# A nanobody against a Paenibacillus odorifer DJ-1/PfpI family protein

A lone tryptophan marks the binding site on this DJ-1/PfpI family protein from Paenibacillus odorifer. It lies in the site's helical part, which adjoins hydrophobic strands and an acidic loop.

Target sequence: MRKEVLMFLSNGYADWESGYISAELNKPESEYKVSTVALTSDNVKSMGGFTVVPDYTIDSLPAQYEMLILIGGTGWKDNSAITPVIEKCLQESVPIAAICDATTFFG

Starting nanobody: QVQLQESGGGLVQAGGSLRLSCAASGNIFSIISYGWYRQAPGKEREFVAGILITLPTYADSVKGRFTISRDNAKNTVYLQMNSLKPEDTAVYYCAARDLMTGAEYWGQGTQVTVSS

A model of the two together, with the target as the first chain:
């Protein structure tokens, strides 16, 4: 059974970050699978103009996952609703990775 | 440019252990993916282990015996090789991929020889 990695996307997310990470982790030889998470069930539009239907919302996350990845992009200024998910990851020792612009959320 | 320098290879008896190191230097800000590959004489280069961020992946032939890890403070990736077998004899190469440019970088390789 492949281990689930959650990739958080918000409007304006960086296609090259999400594309590279998901392509690598979803390879047949990988032990991982990637699922997408958004703040709501609304579709998410990338910086490159693609529309993604999220697999989960912050209110519908799976019980266990290996890592939460925060994809950067131009829309990070108003993602405060992700805070309870981040706090839960810290409490349960689930690794969190913030890519590029997503690091500004913590600082 | 990114430079990768492997070290830690050598001669070891079957059942023994070695730790390979790959020191990364240069413009490494966008490097989130590292890997180890190996090539035995007369064979094609094959994947051994990779690490994306902190998530490791292993070839079936080494799973349970080898461990990849990284030390971000030292910009170094390690391959701990335990329970070595003669079939692990090869030149081991470190590789990295730049997230922003897609460029691939390779070290010059380090010889590992496992005697029976």
């Amino acid at each position: 059974m492949r281990k689930e990695v959650l990739m958080f996307l918000s409007n304006g997310y960086a296609d090259w970050e999400s594309g590279y990470i998901s392509a690598e982790l979803n390879k047949p030889e990988s032990e991982y699978k990637v699922s997408t998470v958004a703040l709501t069930s609304d579709n998410v539009k990338s910086m490159g103009g693609f529309t993604v239907v999220p697999d989960y919302t912050i209110d519908s996350l799976p019980a266990q996952y290996e890592m939460l990845i925060l994809i950067g992009g131009t829309g990070w200024k108003d993602n405060s609703a992700i805070t309870p998910v981040i706090e839960k990851c810290l409490q349960e020792s689930v690794p969190i990775a913030a890519i590029c612009d997503a690091t500004t959320f913590f600082g | 440019q990114v430079q990768l320098q492997e070290s830690g290879g050598g001669l070891v008896q079957a059942g023994g252990s070695l730790r390979l190191s790959c020191a990364a230097s240069g413009n490494i800000f966008s490097i989130i993916s590292y890997g180890w590959y190996r090539q035995a004489p007369g064979k094609e280069r094959e994947f051994v282990a990779g690490i994306l961020i902190t998530l490791p992946t292993y070839a079936d032939s080494v799973k349970g015996r080898f461990t990849i890890s990284r030390d971000n403070a030292k910009n170094t990736v390690y391959l701990q090789m335990n329970s070595l077998k003669p079939e692990d004899t090869a030149v081991y190469y470190c590789a990295a991929r730049d997230l922003m440019t897609g460029a691939e970088y390779w070290g010059q390789g380090t010889q590992v020889t496992v005697s029976s």

All structures are computed, and each change in binding is a model's prediction rather than a measurement. Numbering runs sequentially along each chain, with no antibody scheme.

Initially, the nanobody's CDR1 and CDR3 lie along the target's helical residues, including Trp16, Tyr20 and Ile21, while CDR2 reaches the target's Leu25, Tyr32, Met67 and Ile69. Each round mutates the reference, the best nanobody so far, and is compared with it.

## CDR2 and the hydrophobic strands

Round 1 changes serine 33 to lysine, leucine 52 to valine and isoleucine 53 to leucine, leaving predicted binding about the same. Lys33 trades a hydrogen bond to the target's Tyr20 for a salt bridge to its Glu24, near its like-charged Lys27. Val52 keeps the target's Leu25 but loses Ile21, and Leu53 packs as isoleucine did. The reference stays.

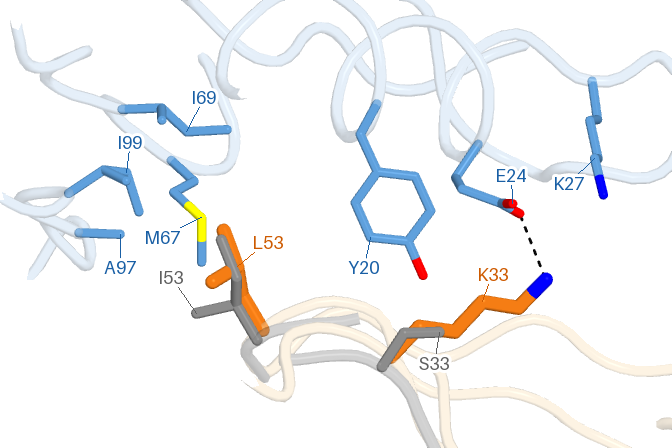
Isoleucine 53 to leucine and serine 33 to lysine near the target's Glu24 and Met67, with old side chains gray, new ones orange and target residues blue. Only one of the repeated predictions is pictured each time, with dashes for its possible hydrogen bonds; only those that persist from model to model count as bonds in the text.

In round 2, threonine 54 to methionine and methionine 100 to tryptophan are together predicted to impair binding. Thr54 only grazes the target's Met67, while Met100 rests on its Trp16. The variant has no reliable pose, so neither larger side chain can be singled out.

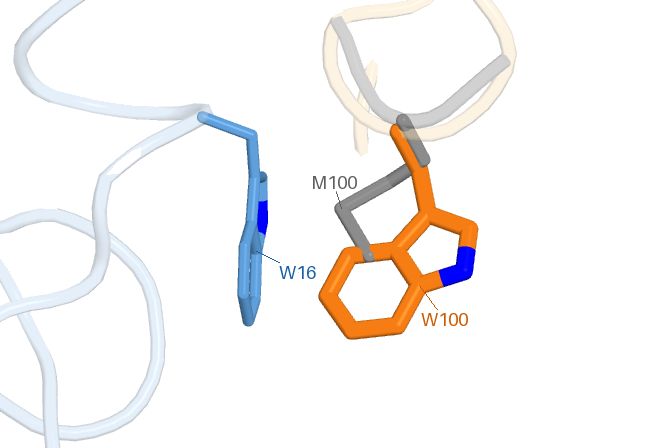
Methionine 100 to tryptophan beside the target's Trp16.

Leucine 55 to tryptophan, in round 3, is predicted to impair binding severely. The leucine fits among the target's Leu25, Tyr32 and Met67. The mutant cannot be placed with confidence, and its indole is probably too bulky.

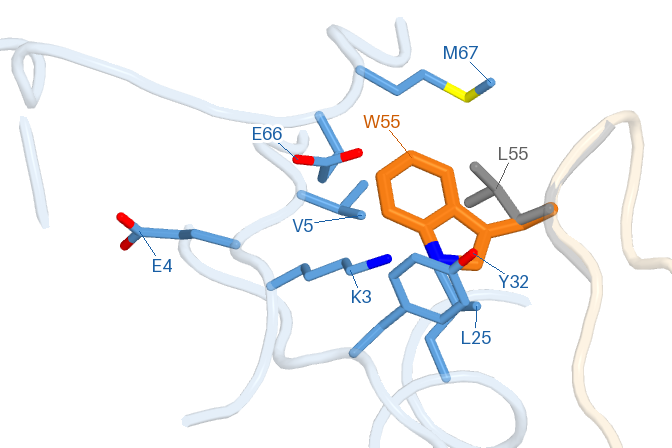
Leucine 55 to tryptophan, overlaid on the reference pose, near the target's Leu25, Tyr32 and Met67.

Round 4 takes isoleucine 53 to threonine, which is predicted to impair binding greatly. Isoleucine covers the target's Met67, Ile69 and Ala97, and no dependable pose survives its replacement. A smaller, hydroxyl-bearing side chain probably suits this greasy surface poorly.

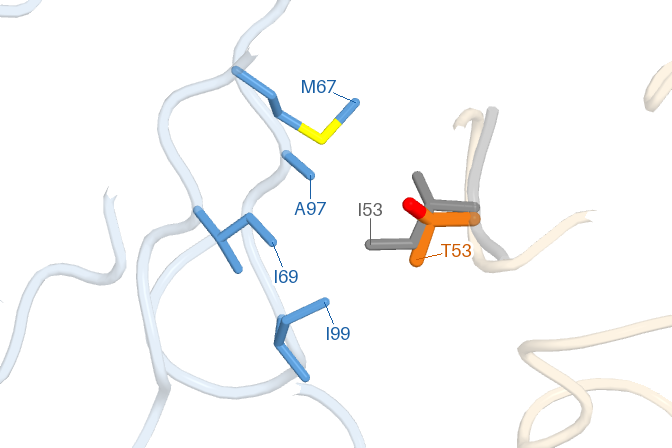
Isoleucine 53 to threonine, overlaid on the reference pose, near the target's Met67, Ile69 and Ala97.

With leucine 55 to isoleucine, round 5 is predicted to impair binding sharply. The pose again becomes uncertain. Since the isomers match in size, the space between the target's Leu25, Tyr32 and Met67 seems to select for shape.

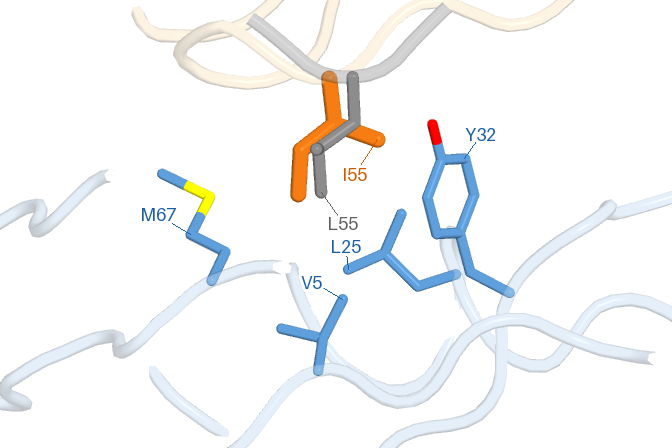
Leucine 55 to isoleucine among the target's Val5, Leu25, Tyr32 and Met67.

Round 6 pairs leucine 52 to serine with proline 56 to asparagine and is predicted to impair binding heavily. Leu52 lies against the target's Ile21 and Leu25, and Pro56 makes a backbone hydrogen bond to its Tyr32. Lost hydrophobic contact or a looser loop could explain why no convincing pose remains.

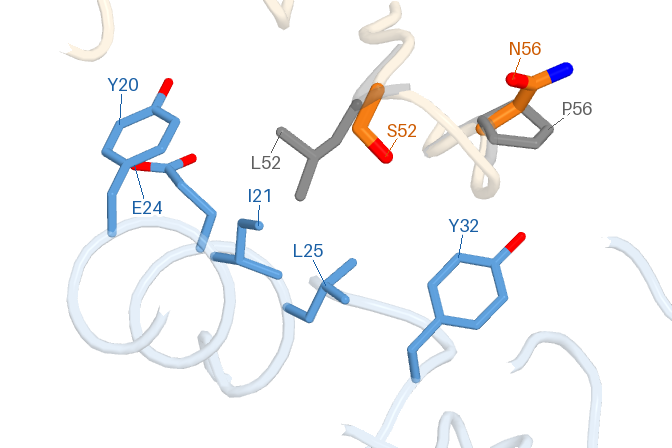
Leucine 52 to serine and proline 56 to asparagine, overlaid on the reference pose, near the target's Ile21, Leu25 and Tyr32.

Round 7 combines isoleucine 32 to leucine, isoleucine 53 to phenylalanine and proline 56 to threonine, with little predicted change in binding. Phe53 adds the target's Ile21 and Ile99 to its contacts. However, Leu32 leaves the target's Tyr20 and Ile21, and Thr56 loses the backbone bond. Gains and losses may cancel, and the starting design remains the reference.

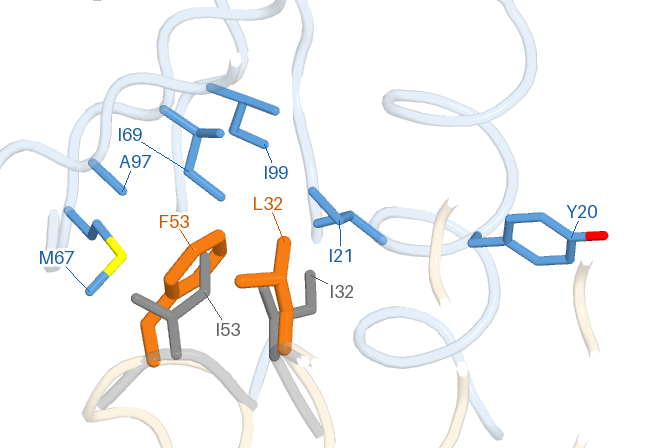
Isoleucine 53 to phenylalanine and isoleucine 32 to leucine near the target's Tyr20, Ile21 and Met67.

## CDR1 and the target's glutamates

In round 8, isoleucine 32 to phenylalanine, isoleucine 53 to leucine and threonine 57 to tyrosine are predicted to improve binding. Phe32 keeps the target's Tyr20 and Ile21, and Leu53 keeps Met67 and Ile69. Where threonine only brushed the target, Tyr57 lies along Glu29, Ser30, Glu31 and Tyr32 and hydrogen-bonds to Glu24. The nanobody's Ser33 switches its hydrogen bond from the target's Tyr20 to Glu24, and framework Phe47 reaches the target's Glu29. No mutation is isolated, and all three enter the reference.

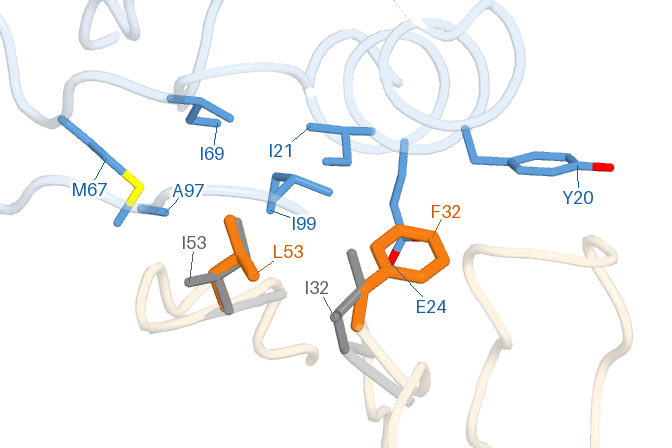
Isoleucine 53 to leucine and isoleucine 32 to phenylalanine near the target's Tyr20, Ile21, Met67 and Ile69.

Serine 33 to lysine, alone in round 9, leaves predicted binding essentially unchanged. A salt bridge replaces the hydrogen bond to the target's Glu24, and the nanobody's Arg97 forms another. Phe32 loses its packing on the target's Tyr20 and Ile21, perhaps offsetting the gain. The mutation is not kept.

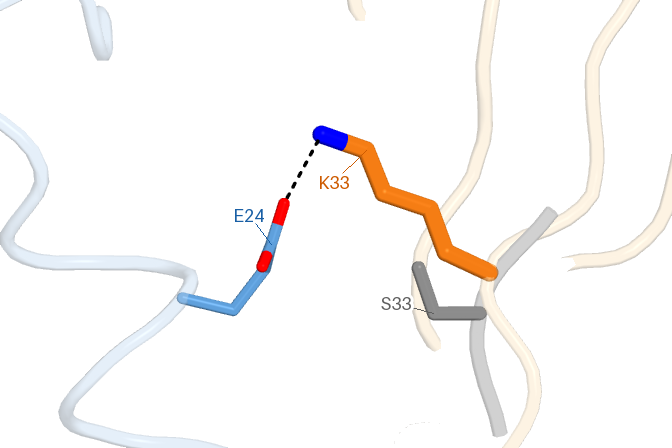
Serine 33 to lysine beside the target's Glu24.

Round 10 joins phenylalanine 29 to aspartate with serine 33 to lysine and is predicted to improve binding. Lys33 and Arg97 again pair with the target's Glu24, while Tyr57 loses its hydrogen bond there, and this time Phe32 holds its packing. Comparison with round 9 points to Asp29, but neither residue at that position steadily touches the target, so any effect is presumably indirect. Both mutations carry forward.

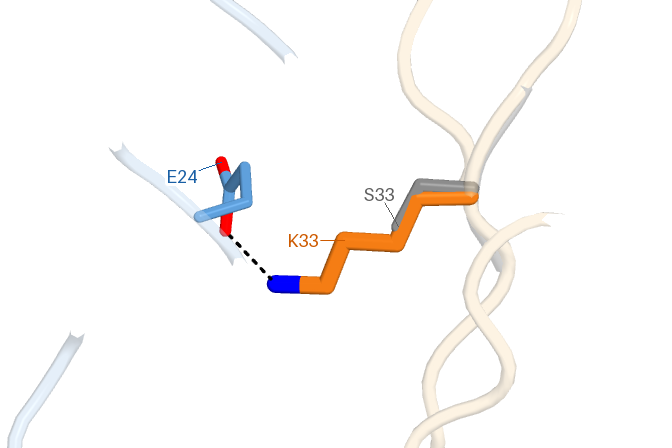
Serine 33 to lysine, drawn with the target's Glu24.

## The acidic loop and neighboring contacts

Tyrosine 58 to aspartate makes no clear difference to predicted binding in round 11. The tyrosine only skims the target's Glu29 and Glu31, and aspartate puts a like charge near Glu31. This side chain appears to matter little, and the reference keeps tyrosine.

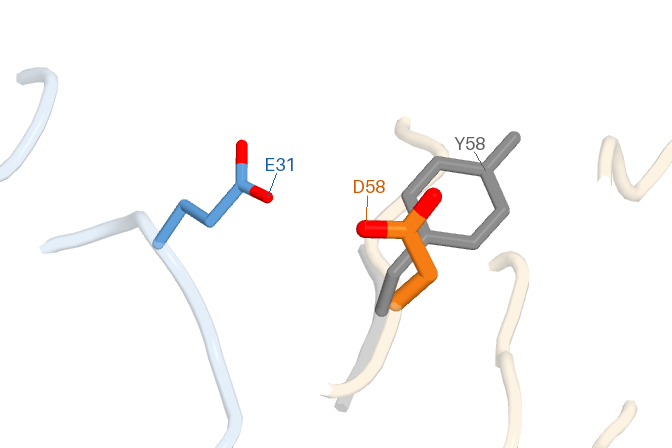
Tyrosine 58 to aspartate near the target's Glu31.

Round 12 brings phenylalanine 32 to valine, leucine 53 to phenylalanine and tyrosine 57 to glutamate, which are predicted to impair binding. Phe53 again spreads across the target's strands, but Val32 retains only the target's Tyr20. Glu57 makes no steady contact, plausibly repelled by the acidic loop. The losses seem to outweigh the added packing.

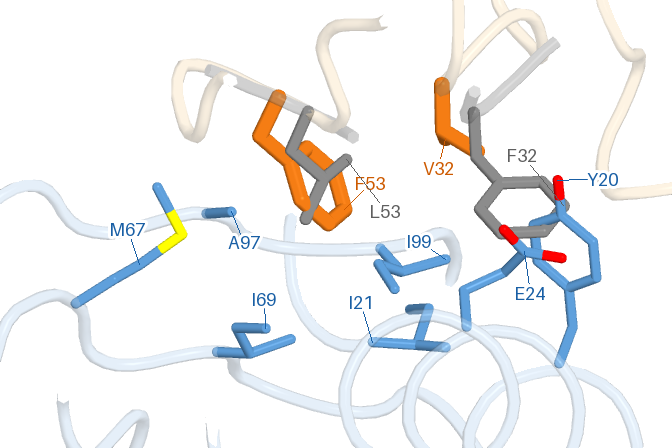
Leucine 53 to phenylalanine and phenylalanine 32 to valine near the target's Tyr20, Ile21 and Met67.

In round 13, tyrosine 57 to tryptophan is predicted to impair binding. Of tyrosine's contacts along the target's loop, only Ser30 remains, and Phe32 slips off the target's Tyr20 and Glu24. Aromatic character alone appears insufficient here.

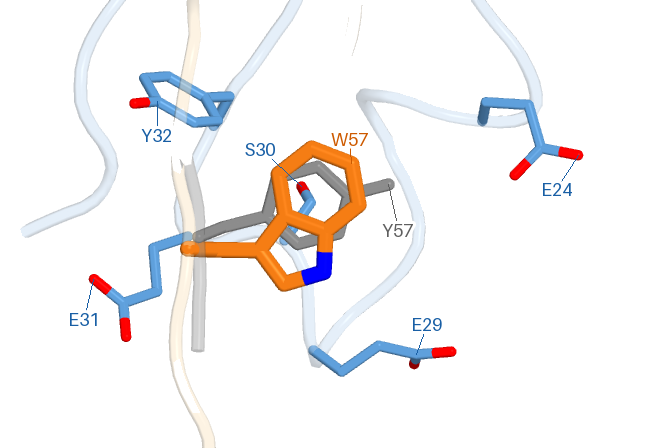
Tyrosine 57 to tryptophan beside the target's Glu29, Ser30, Glu31 and Tyr32.

Round 14 changes tyrosine 57 to arginine, tyrosine 58 to glutamine and threonine 101 to phenylalanine, and is predicted to impair binding substantially. Despite its complementary charge, Arg57 only grazes the target's Glu29, and Gln58 finds no steady partner. Phe101 preserves a backbone hydrogen bond to the target's Tyr20, but neighboring Met100 leaves Trp16. Lost loop packing is a likely contributor, though the effects cannot be separated.

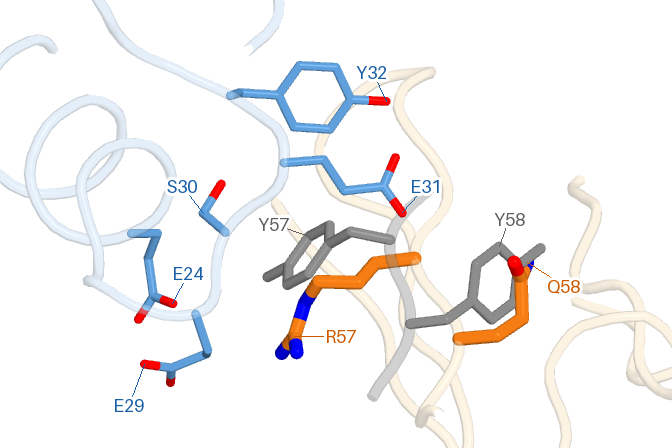
Tyrosine 57 to arginine and tyrosine 58 to glutamine near the target's Glu29, Ser30 and Glu31.

## The helical face

Arginine 97 to glutamine is predicted to impair binding in round 15. The salt bridge to the target's Glu24 gives way to glancing contact, and framework Lys63 loses its bridge to the target's Glu31. Arginine's pairing seems worth the cost of sitting near the target's Lys27.

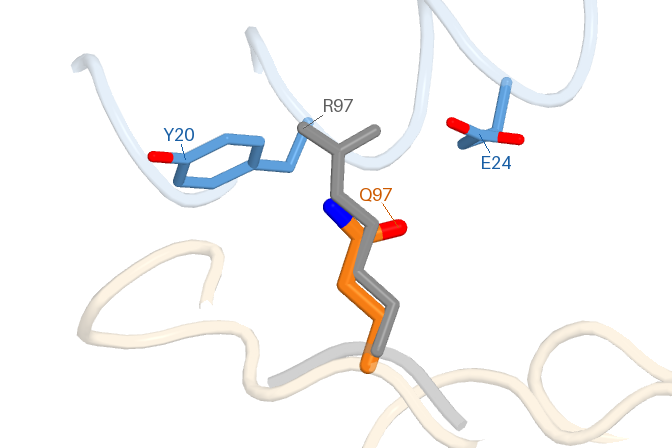
Arginine 97 to glutamine near the target's Tyr20 and Glu24.

In round 16, lysine 33 to leucine and leucine 52 to proline are predicted to impair binding drastically. Pro52 still touches the target's Glu24 and Leu25, but the pose shifts, Leu33 has no steady contact, and both salt bridges to Glu24 vanish. Lost charge, a constrained backbone or both may be responsible.

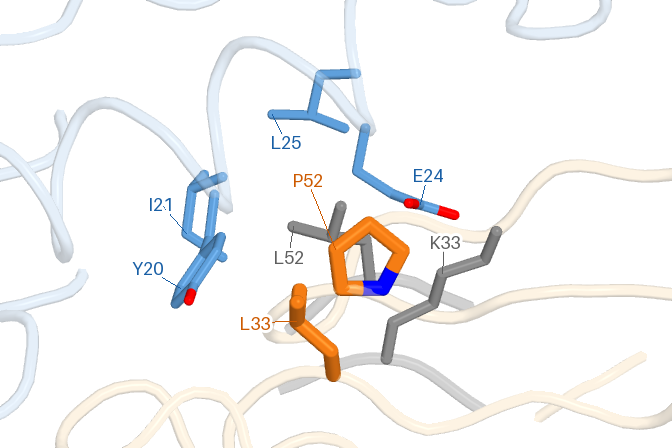
Leucine 52 to proline and lysine 33 to leucine near the target's Glu24 and Leu25.

Round 17 takes leucine 52 to valine and is predicted to improve binding greatly. Valine stays on the target's Leu25 and withdraws from Glu24. Meanwhile Tyr58 gains a backbone hydrogen bond to the target's Glu31, and Arg97 packs against its Tyr20. The shorter side chain may let the surfaces settle together. Round 1 included this mutation without a net gain, so context probably matters. The variant becomes the reference.

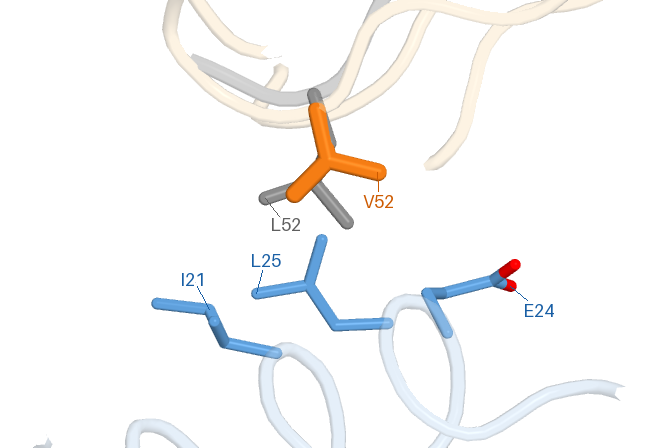
Leucine 52 to valine beside the target's Ile21, Glu24 and Leu25.

## The interface as a whole

The round 17 design is the overall best, with a confidently modelled interface and far better predicted binding than the start. It carries Asp29, Phe32, Lys33, Val52, Leu53 and Tyr57.

Final nanobody: QVQLQESGGGLVQAGGSLRLSCAASGNIDSIFKYGWYRQAPGKEREFVAGIVLTLPYYADSVKGRFTISRDNAKNTVYLQMNSLKPEDTAVYYCAARDLMTGAEYWGQGTQVTVSS

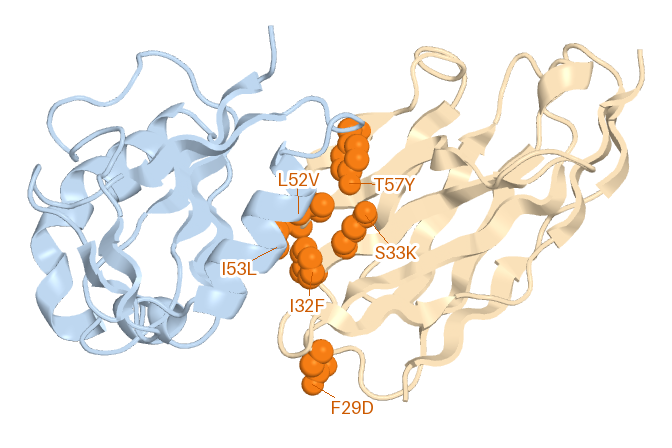
The final complex, with the target pale blue, the nanobody pale orange and side chains that differ from the start as orange spheres.

The predictions favor a closely fitted hydrophobic CDR2. Position 55 prefers leucine against the target's Leu25, Tyr32 and Met67. Position 53 needs a sizeable nonpolar side chain on the target's Met67 and Ile69, and position 52 does best with compact valine on its Leu25. Tyrosine at 57 suits the target's acidic loop, while Pro56 and Tyr58 supply backbone hydrogen bonds.

Along the helix, the predictions favor arginine at 97 paired with the target's Glu24. Lysine at 33 joins that pairing, though its gain appears only alongside Asp29. The nanobody's Phe32 and Leu99 cover the target's Tyr20 and Ile21, and Met100 meets Trp16, but their separate contributions are untested.

The single mutations to avoid are tryptophan or isoleucine at 55, threonine at 53, tryptophan at 57 and glutamine at 97. Charged residues at 57 and serine or proline at 52 also look unfavorable, though they appear only in combinations.